Interviewer: The target is a DUF559 domain-containing protein from Cyanobacteriota, possibly just one domain of it: MNNPSLYKMTLKQPRKVEWQNLSFSSVSEVKIAQALDRFGILFFPNCRGRLSTTEGRRNRECDFLVCYEGIWGILEVDGEPFHPASRAAEDHKRDGFFLDHGVSVHRFDSNECFNYPDDVVRRFLQRLKRLHSS

The starting design is a nanobody, numbered sequentially along its chain: QVQLVETGGGLVQPGGSLKLSCAASGSILDFLRVGWYRQAPGKQRELVATMNANGGTYSEDSVKGRFTISRDNAKNTVYLQMNSLKPEDTAVYYCNALARDDLFTQYWGQGTQVTVSS

Co-folded model of the target and the binder:
């Protein structure tokens, strides 16, 4: 009687895109994953991190947790280039919690990720190395 | 500065084969990724095949099963074996390398013309 698949249907699940038995929220994320693969970079898609916040220990999601030569960083695909100021402030606050743990967050426009994913990954790595070398 | 020099292009009939070479002036083991791009007249340059530092390869769907990227580390040379060539493969083929330096510098060759026609 109680079918877990039925509960998912009634709760209106987010759309998922599959690639290499990994699930993503958008085609732009798949483009980034494919570029990371072409670069041979270790990445963890759709990760849920547990970290300290001003309100205690909380879970926070990221699109890509990436490790390059021992340096950790987050690559975020931004699907809404125009969004309310309250959402922008929430994103900045969330990024700050990761940064407090030494993990920088780097956001890239979804269209840029779709059209130029290799360039996005290259620029992400540049930013990651630049922040770590100082 | 690294120089990349492509050779092996030419005119070939449909169904034929060509092997492109890209000689590097430095060690190809120092690159994060090497690869081949192509550009047909009036079109954007597109990725064809890549090989990362760990030896993992990638080929675009349009060439998968027909084109194979490989390398010879002792000769600092990257290859593209092109089989079952079609007229739509006609393009200038460019070698590309991505350095492991702090800037992740891209190096490009001058290109070699591949023409597939009867």
């Amino acid at each position: 009687m109680n079918n877990p698949s039925l509960y998912k249907m009634t709760l209106k699940q987010p759309r998922k895109v599959e690639w290499q038995n990994l699930s993503f929220s958008s085609v732009s994320e798949v483009k980034i994953a494919q570029a990371l693969d072409r670069f041979g970079i270790l990445f963890f898609p759709n990760c849920r991190g547990r970290l300290s916040t001003t309100e205690g220990r909380r879970n926070r999601e990221c699109d890509f947790l990436v490790c390059y030569e021992g340096i950790w960083g987050i690559l975020e695909v931004d699907g809404e280039p125009f969004h309310p100021a309250s959402r922008a402030a929430e994103d900045h606050k969330r990024d700050g919690f990761f940064l407090d743990h030494g993990v920088s967050v780097h956001r890239f426009d979804s269209n840029e990720c779709f059209n130029y994913p290799d360039d996005v990954v290259r620029r992400f790595l540049q930013r990651l190395k630049r922040l770590h070398s100082s | 500065q690294v120089q990349l020099v492509e050779t092996g292009g030419g005119l070939v009939q449909p169904g034929g084969s060509l092997k492109l070479s890209c000689a590097a002036s430095g060690s190809i083991l120092d690159f994060l990724r090497v690869g081949w791009y192509r550009q047909a007249p009036g079109k954007q340059r597109e990725l064809v095949a890549t090989m990362n530092a760990n030896g993992g390869t990638y080929s675009e769907d349009s060439v998968k099963g027909r084109f194979t990227i490989s390398r010879d580390n002792a000769k600092n040379t990257v290859y593209l074996q092109m089989n079952s060539l079609k007229p739509e493969d006609t393009a200038v083929y460019y070698c590309n390398a991505l350095a492991r330096d702090d800037l992740f510098t891209q190096y490009w060759g001058q290109g070699t013309q591949v023409t597939v026609s009867s």

How does it sit?

Designer: Every structure and binding outcome here is a model's prediction, not a measurement. The binder's L32, R33 and L98 gather around the target's F39, while L47 and Y58 rest against target R38. CDR3 lies along the target helix carrying R122, L125, Q126 and K129.

Interviewer: The first round is N52W+N54Y+L98M+D102E. In CDR2, N52 grazes target residues D37 to G40, and N54 grazes G40. In CDR3, L98 lies against target F39 and R122, and D102 forms a salt bridge with K129. What happens?

Designer: This is expected to be a far weaker binder, with no reliable pose. Tryptophan may be too bulky at 52, but the changes can't be separated. The start remains the reference, our best design so far.

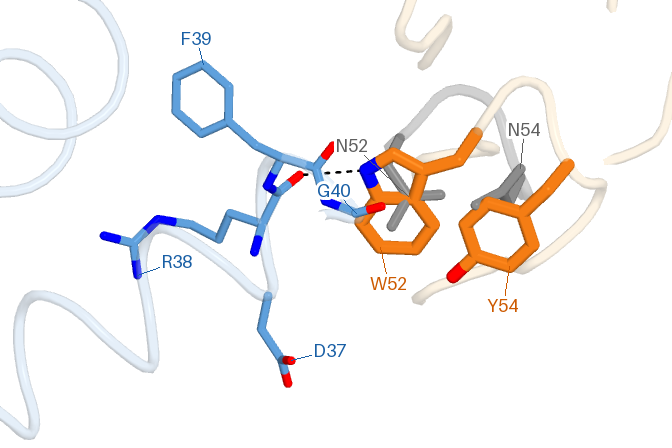
N52W and N54Y beside target D37, R38, F39 and G40, with old side chains gray, new ones orange and target residues blue. Each close-up shows one of several predicted models, with close polar atoms joined by dashes; some don't hold up in repeat predictions, and the text doesn't count them.

Interviewer: What about N54S+D102Y+L103P+F104T? Besides 54 and 102, this alters L103, hydrogen-bonded through its backbone to target Q126, and F104, which touches Y68, R122, L125, Q126 and K129 and makes a backbone bond to R122.

Designer: Again we expect a much weaker binder, and the model can't place it confidently. Proline restricts the backbone and threonine offers little hydrophobic surface, so either might unsettle CDR3.

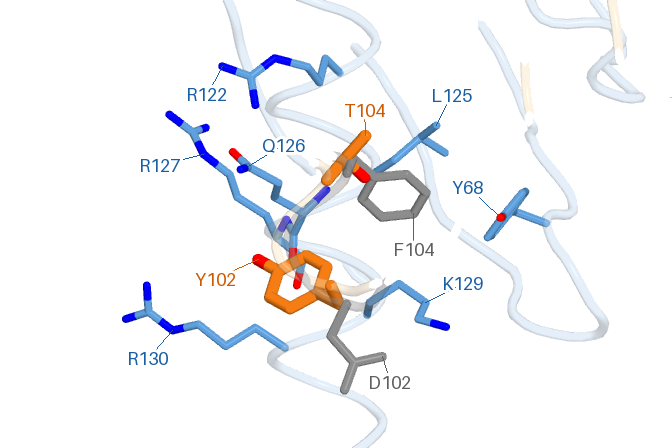
F104T and D102Y, laid onto the reference pose, near target Y68, R122, L125 and K129.

Interviewer: Next is N52D+Y58F+D102E+F104W. Y58, in CDR2, leans on target R38; the others hold the contacts already described.

Designer: A far weaker binder is expected, with no trustworthy pose to explain why. Tryptophan might crowd the target helix, or the new charge at 52 might be unwelcome.

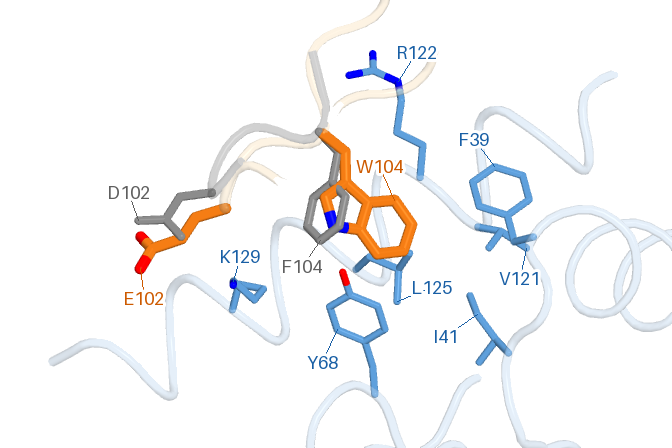
F104W and D102E, overlaid on the reference pose, with target Y68, R122, L125 and K129.

Interviewer: And R33N+N52Q+Y58E+L98F? R33, in CDR1, touches target F39 and pairs with D118, while sitting near the like-charged R38.

Designer: It is expected to be a weaker binder, and its placement is uncertain. Most of these positions border target F39, so the combination may disturb the fit around that ring. The start is still the reference.

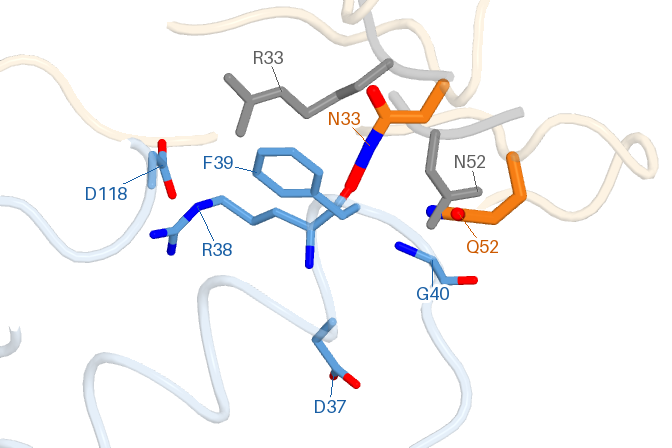
N52Q and R33N near target R38, F39 and D118.

Interviewer: How does R33L+F104L fare, replacing that arginine beside target F39 and the ring against the target helix?

Designer: This pair is expected to be a stronger binder and becomes the reference. L33 keeps the contact with target F39, and L104 touches L125 and Q126. The binder's N52 gains a hydrogen bond to the backbone of target R38, while Q106 leaves R122. Removing repulsion with R38 may outweigh losing the D118 salt bridge, though neither change is tested alone.

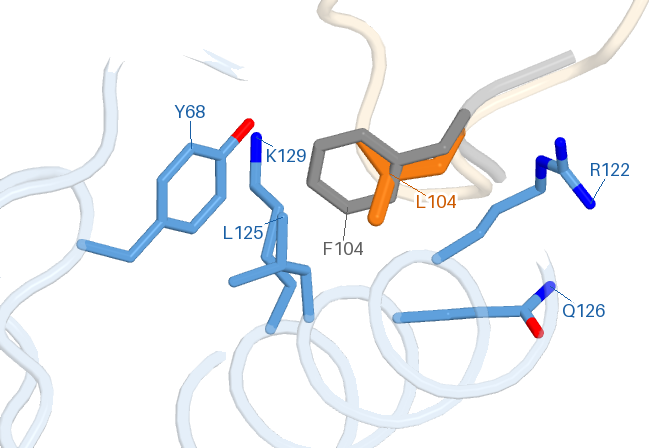
F104L among target Y68, R122, L125, Q126 and K129.

Interviewer: Then comes L32R+L33Y+N52R+Y58F. L32 touches target F39 and Y68, L33 touches F39, N52 bonds to R38, and Y58 rests on it.

Designer: Expect a much weaker binder, without a dependable pose. Putting arginines around a hydrophobic ring, close to the target's own R38, is a plausible cause.

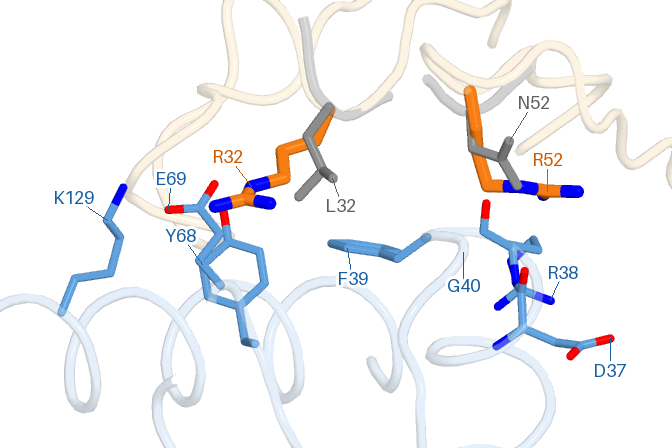
L32R and N52R, laid onto the reference pose, near target R38, F39 and Y68.

Interviewer: What does N52D do alone? The asparagine bonds to the target's R38 backbone and touches F39 and G40.

Designer: That single change is expected to make a far weaker binder. D52 touches only target G40, and the binder's D102 loses its salt bridge to K129. Aspartate has nearly the same shape but can't donate a side-chain hydrogen bond, so the neutral amide probably matters. Its charge may also repel target D37.

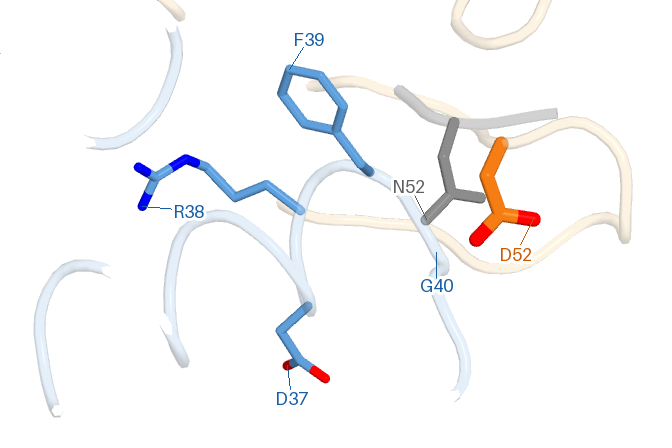
N52D beside target D37, R38, F39 and G40.

Interviewer: And L32V+D102Q, where L32 meets target F39 and Y68, and D102 pairs with K129?

Designer: It is expected to bind about as well, so the reference stays. V32 keeps target F39 but loses Y68, and Q102 only brushes Q126, K129 and S133. The salt bridge seems dispensable.

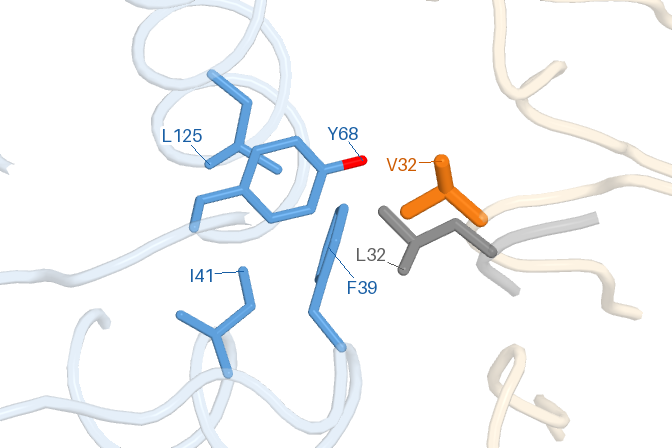
L32V near target F39, I41, Y68 and L125.

Interviewer: What of L33M+Y58Q? L33 sits on target F39, and Y58 on R38.

Designer: The expectation is a weaker binder. M33 touches target R38 and F39, and Q58 touches D37 and R38, hydrogen-bonding to D37. But the binder's N52 loses its bond to the R38 backbone, which may cost more than the new contacts repay.

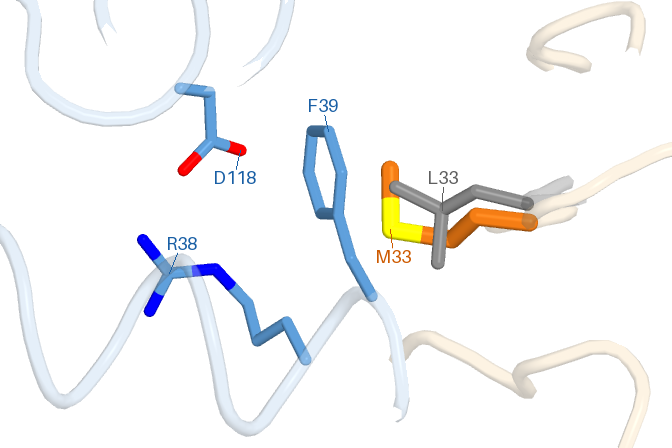
L33M with target R38, F39 and D118.

Interviewer: Now L98I, where the leucine lies between target F39 and R122.

Designer: Isoleucine is expected to give a stronger binder, and this is the new reference. I98 keeps the same partners. The binder's L104 gains a backbone bond to target R122 and contact with K129, while D102 loses its salt bridge. Branching nearer the backbone may seat CDR3 better against the helix.

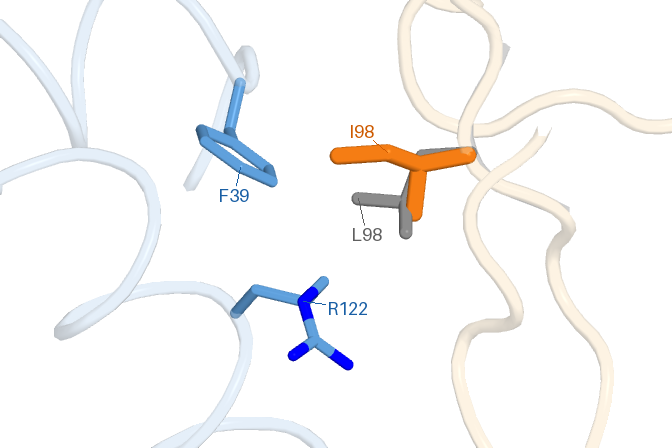
L98I beside target F39 and R122.

Interviewer: What about L29S+N54F+G56N+D102E? L29 in CDR1 and G56 in CDR2 have no steady target contact. N54 grazes target G40, and D102 now just brushes Q126 and K129.

Designer: Together they are expected to make a stronger binder, so all carry forward into the reference. The contacts don't explain it: the new residues stay just as peripheral, and the binder's L104 stops packing against target R122.

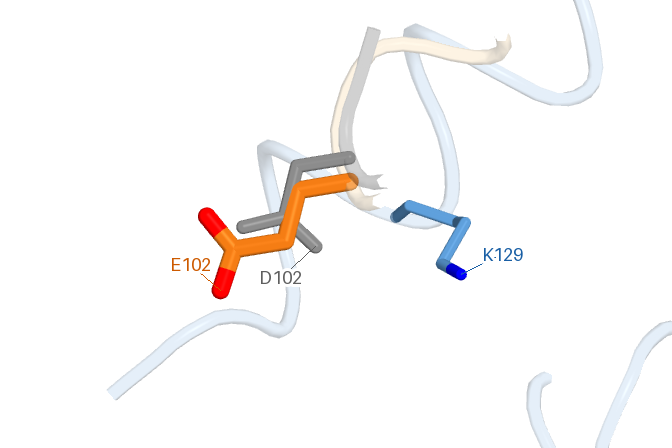
D102E near target K129.

Interviewer: Next, F54A+Y58I+E102D+L103A. F54 and E102 touch the target only lightly, Y58 rests on its R38, and the L103 backbone bonds to its Q126.

Designer: This one is expected to be a weaker binder and is dropped. D102 restores the salt bridge to target K129, A103 keeps the backbone bond, I58 touches D37 and R38, and A54 loses contact. Meanwhile the binder's N52 lets go of target R38 and F39. That R38 bond also disappears alongside Y58Q, so tyrosine may help position N52, although 58 never changes alone.

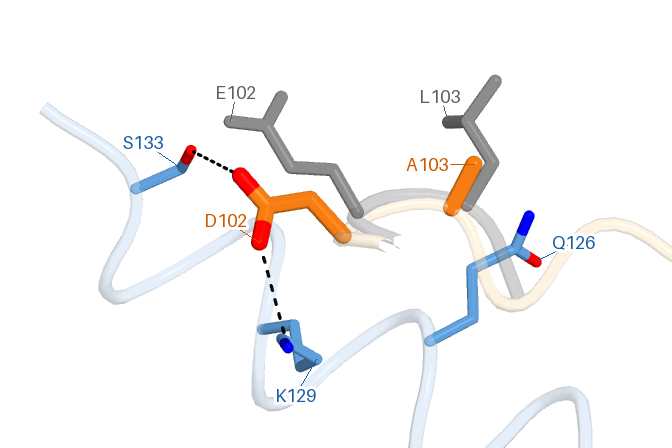
E102D and L103A near target Q126, K129 and S133.

Interviewer: And L104V? The leucine touches target L125, Q126 and K129, with a backbone bond to R122.

Designer: No real change in binding is expected, and leucine stays. V104 keeps the backbone bond and touches target R122, L125 and Q126. A compact hydrophobic side chain appears to be enough.

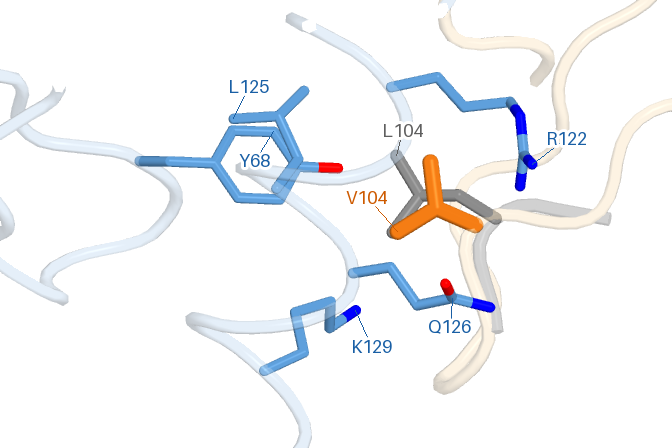
L104V among target Y68, R122, L125, Q126 and K129.

Interviewer: How about L32F+T50I+D101E+L103I? L32 touches target F39 and Y68, and T50, in CDR2, grazes R38. D101 has a backbone hydrogen bond with target K129, and L103 with Q126.

Designer: A far weaker binder is expected. F32 reaches further, to target I41 and L125, I50 meets R38, and I103 adds R130. Yet E101 loses contact, and so do the binder's L47 with target R38 and I98 with F39, while L104 loses its backbone bond to R122. The added bulk may shift the binder off its established footing.

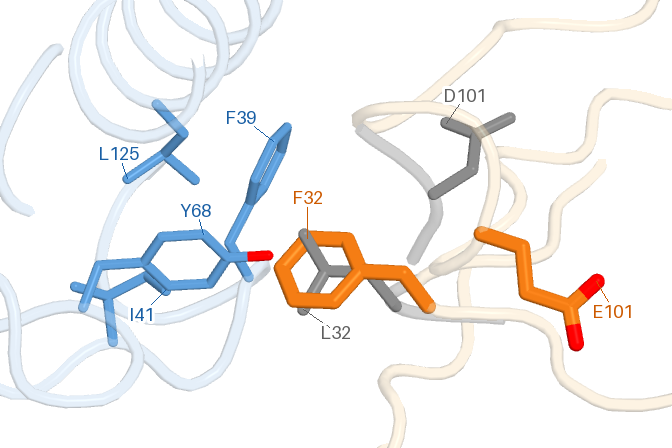
L32F and D101E, with target F39, I41, Y68 and L125.

Interviewer: And L32I alone, at that same spot against target F39 and Y68?

Designer: It is expected to be neither a stronger nor a weaker binder, so the reference holds. I32 keeps both partners, and the binder's L104 regains packing with target R122. Similar size and chemistry probably explain the tie.

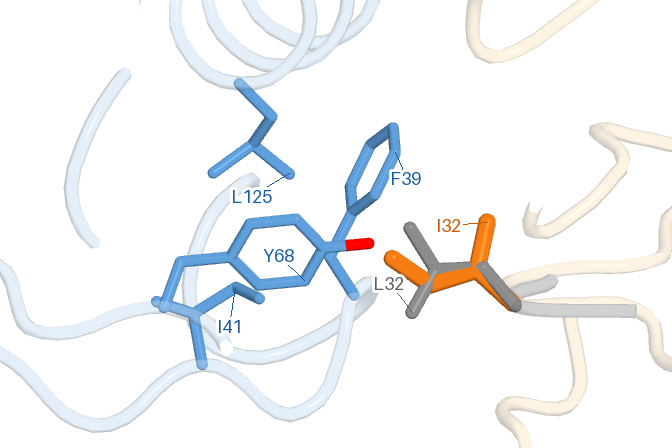
L32I near target F39, I41, Y68 and L125.

Interviewer: Which design comes out best overall?

Designer: The one carrying L29S+R33L+N54F+G56N+L98I+D102E+F104L. It has a confidently modelled interface and is expected to be a far stronger binder than the start.

Its sequence is: QVQLVETGGGLVQPGGSLKLSCAASGSISDFLLVGWYRQAPGKQRELVATMNAFGNTYSEDSVKGRFTISRDNAKNTVYLQMNSLKPEDTAVYYCNAIARDELLTQYWGQGTQVTVSS

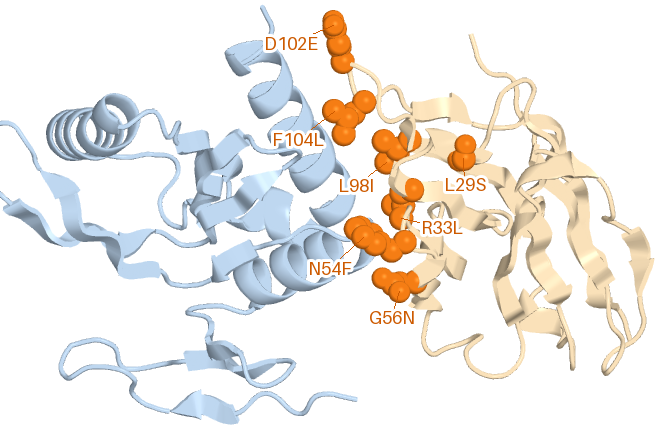
The final complex, target pale blue and binder pale orange, with side chains that differ from the start as orange spheres.

Interviewer: So what does this target want from a binder?

Designer: The predictions favor medium-sized aliphatic side chains around target F39: leucine or isoleucine at binder position 32, leucine at 33 and isoleucine at 98. They favor asparagine at 52, bonded to the backbone of target R38, with L47 and Y58 resting against that arginine. Along the target helix, they favor leucine or valine at 104 and backbone hydrogen bonds from binder 101, 103 and 104 to target K129, Q126 and R122.

The clearest thing to avoid is aspartate at 52. Bulky or positively charged residues around target F39, and replacements for the binder's Y58, also look unfavorable, though that evidence comes from combined changes. Salt bridges to target D118 and K129 appear optional; the predictions favor preserving the close packing and backbone bonds over adding contacts at their expense.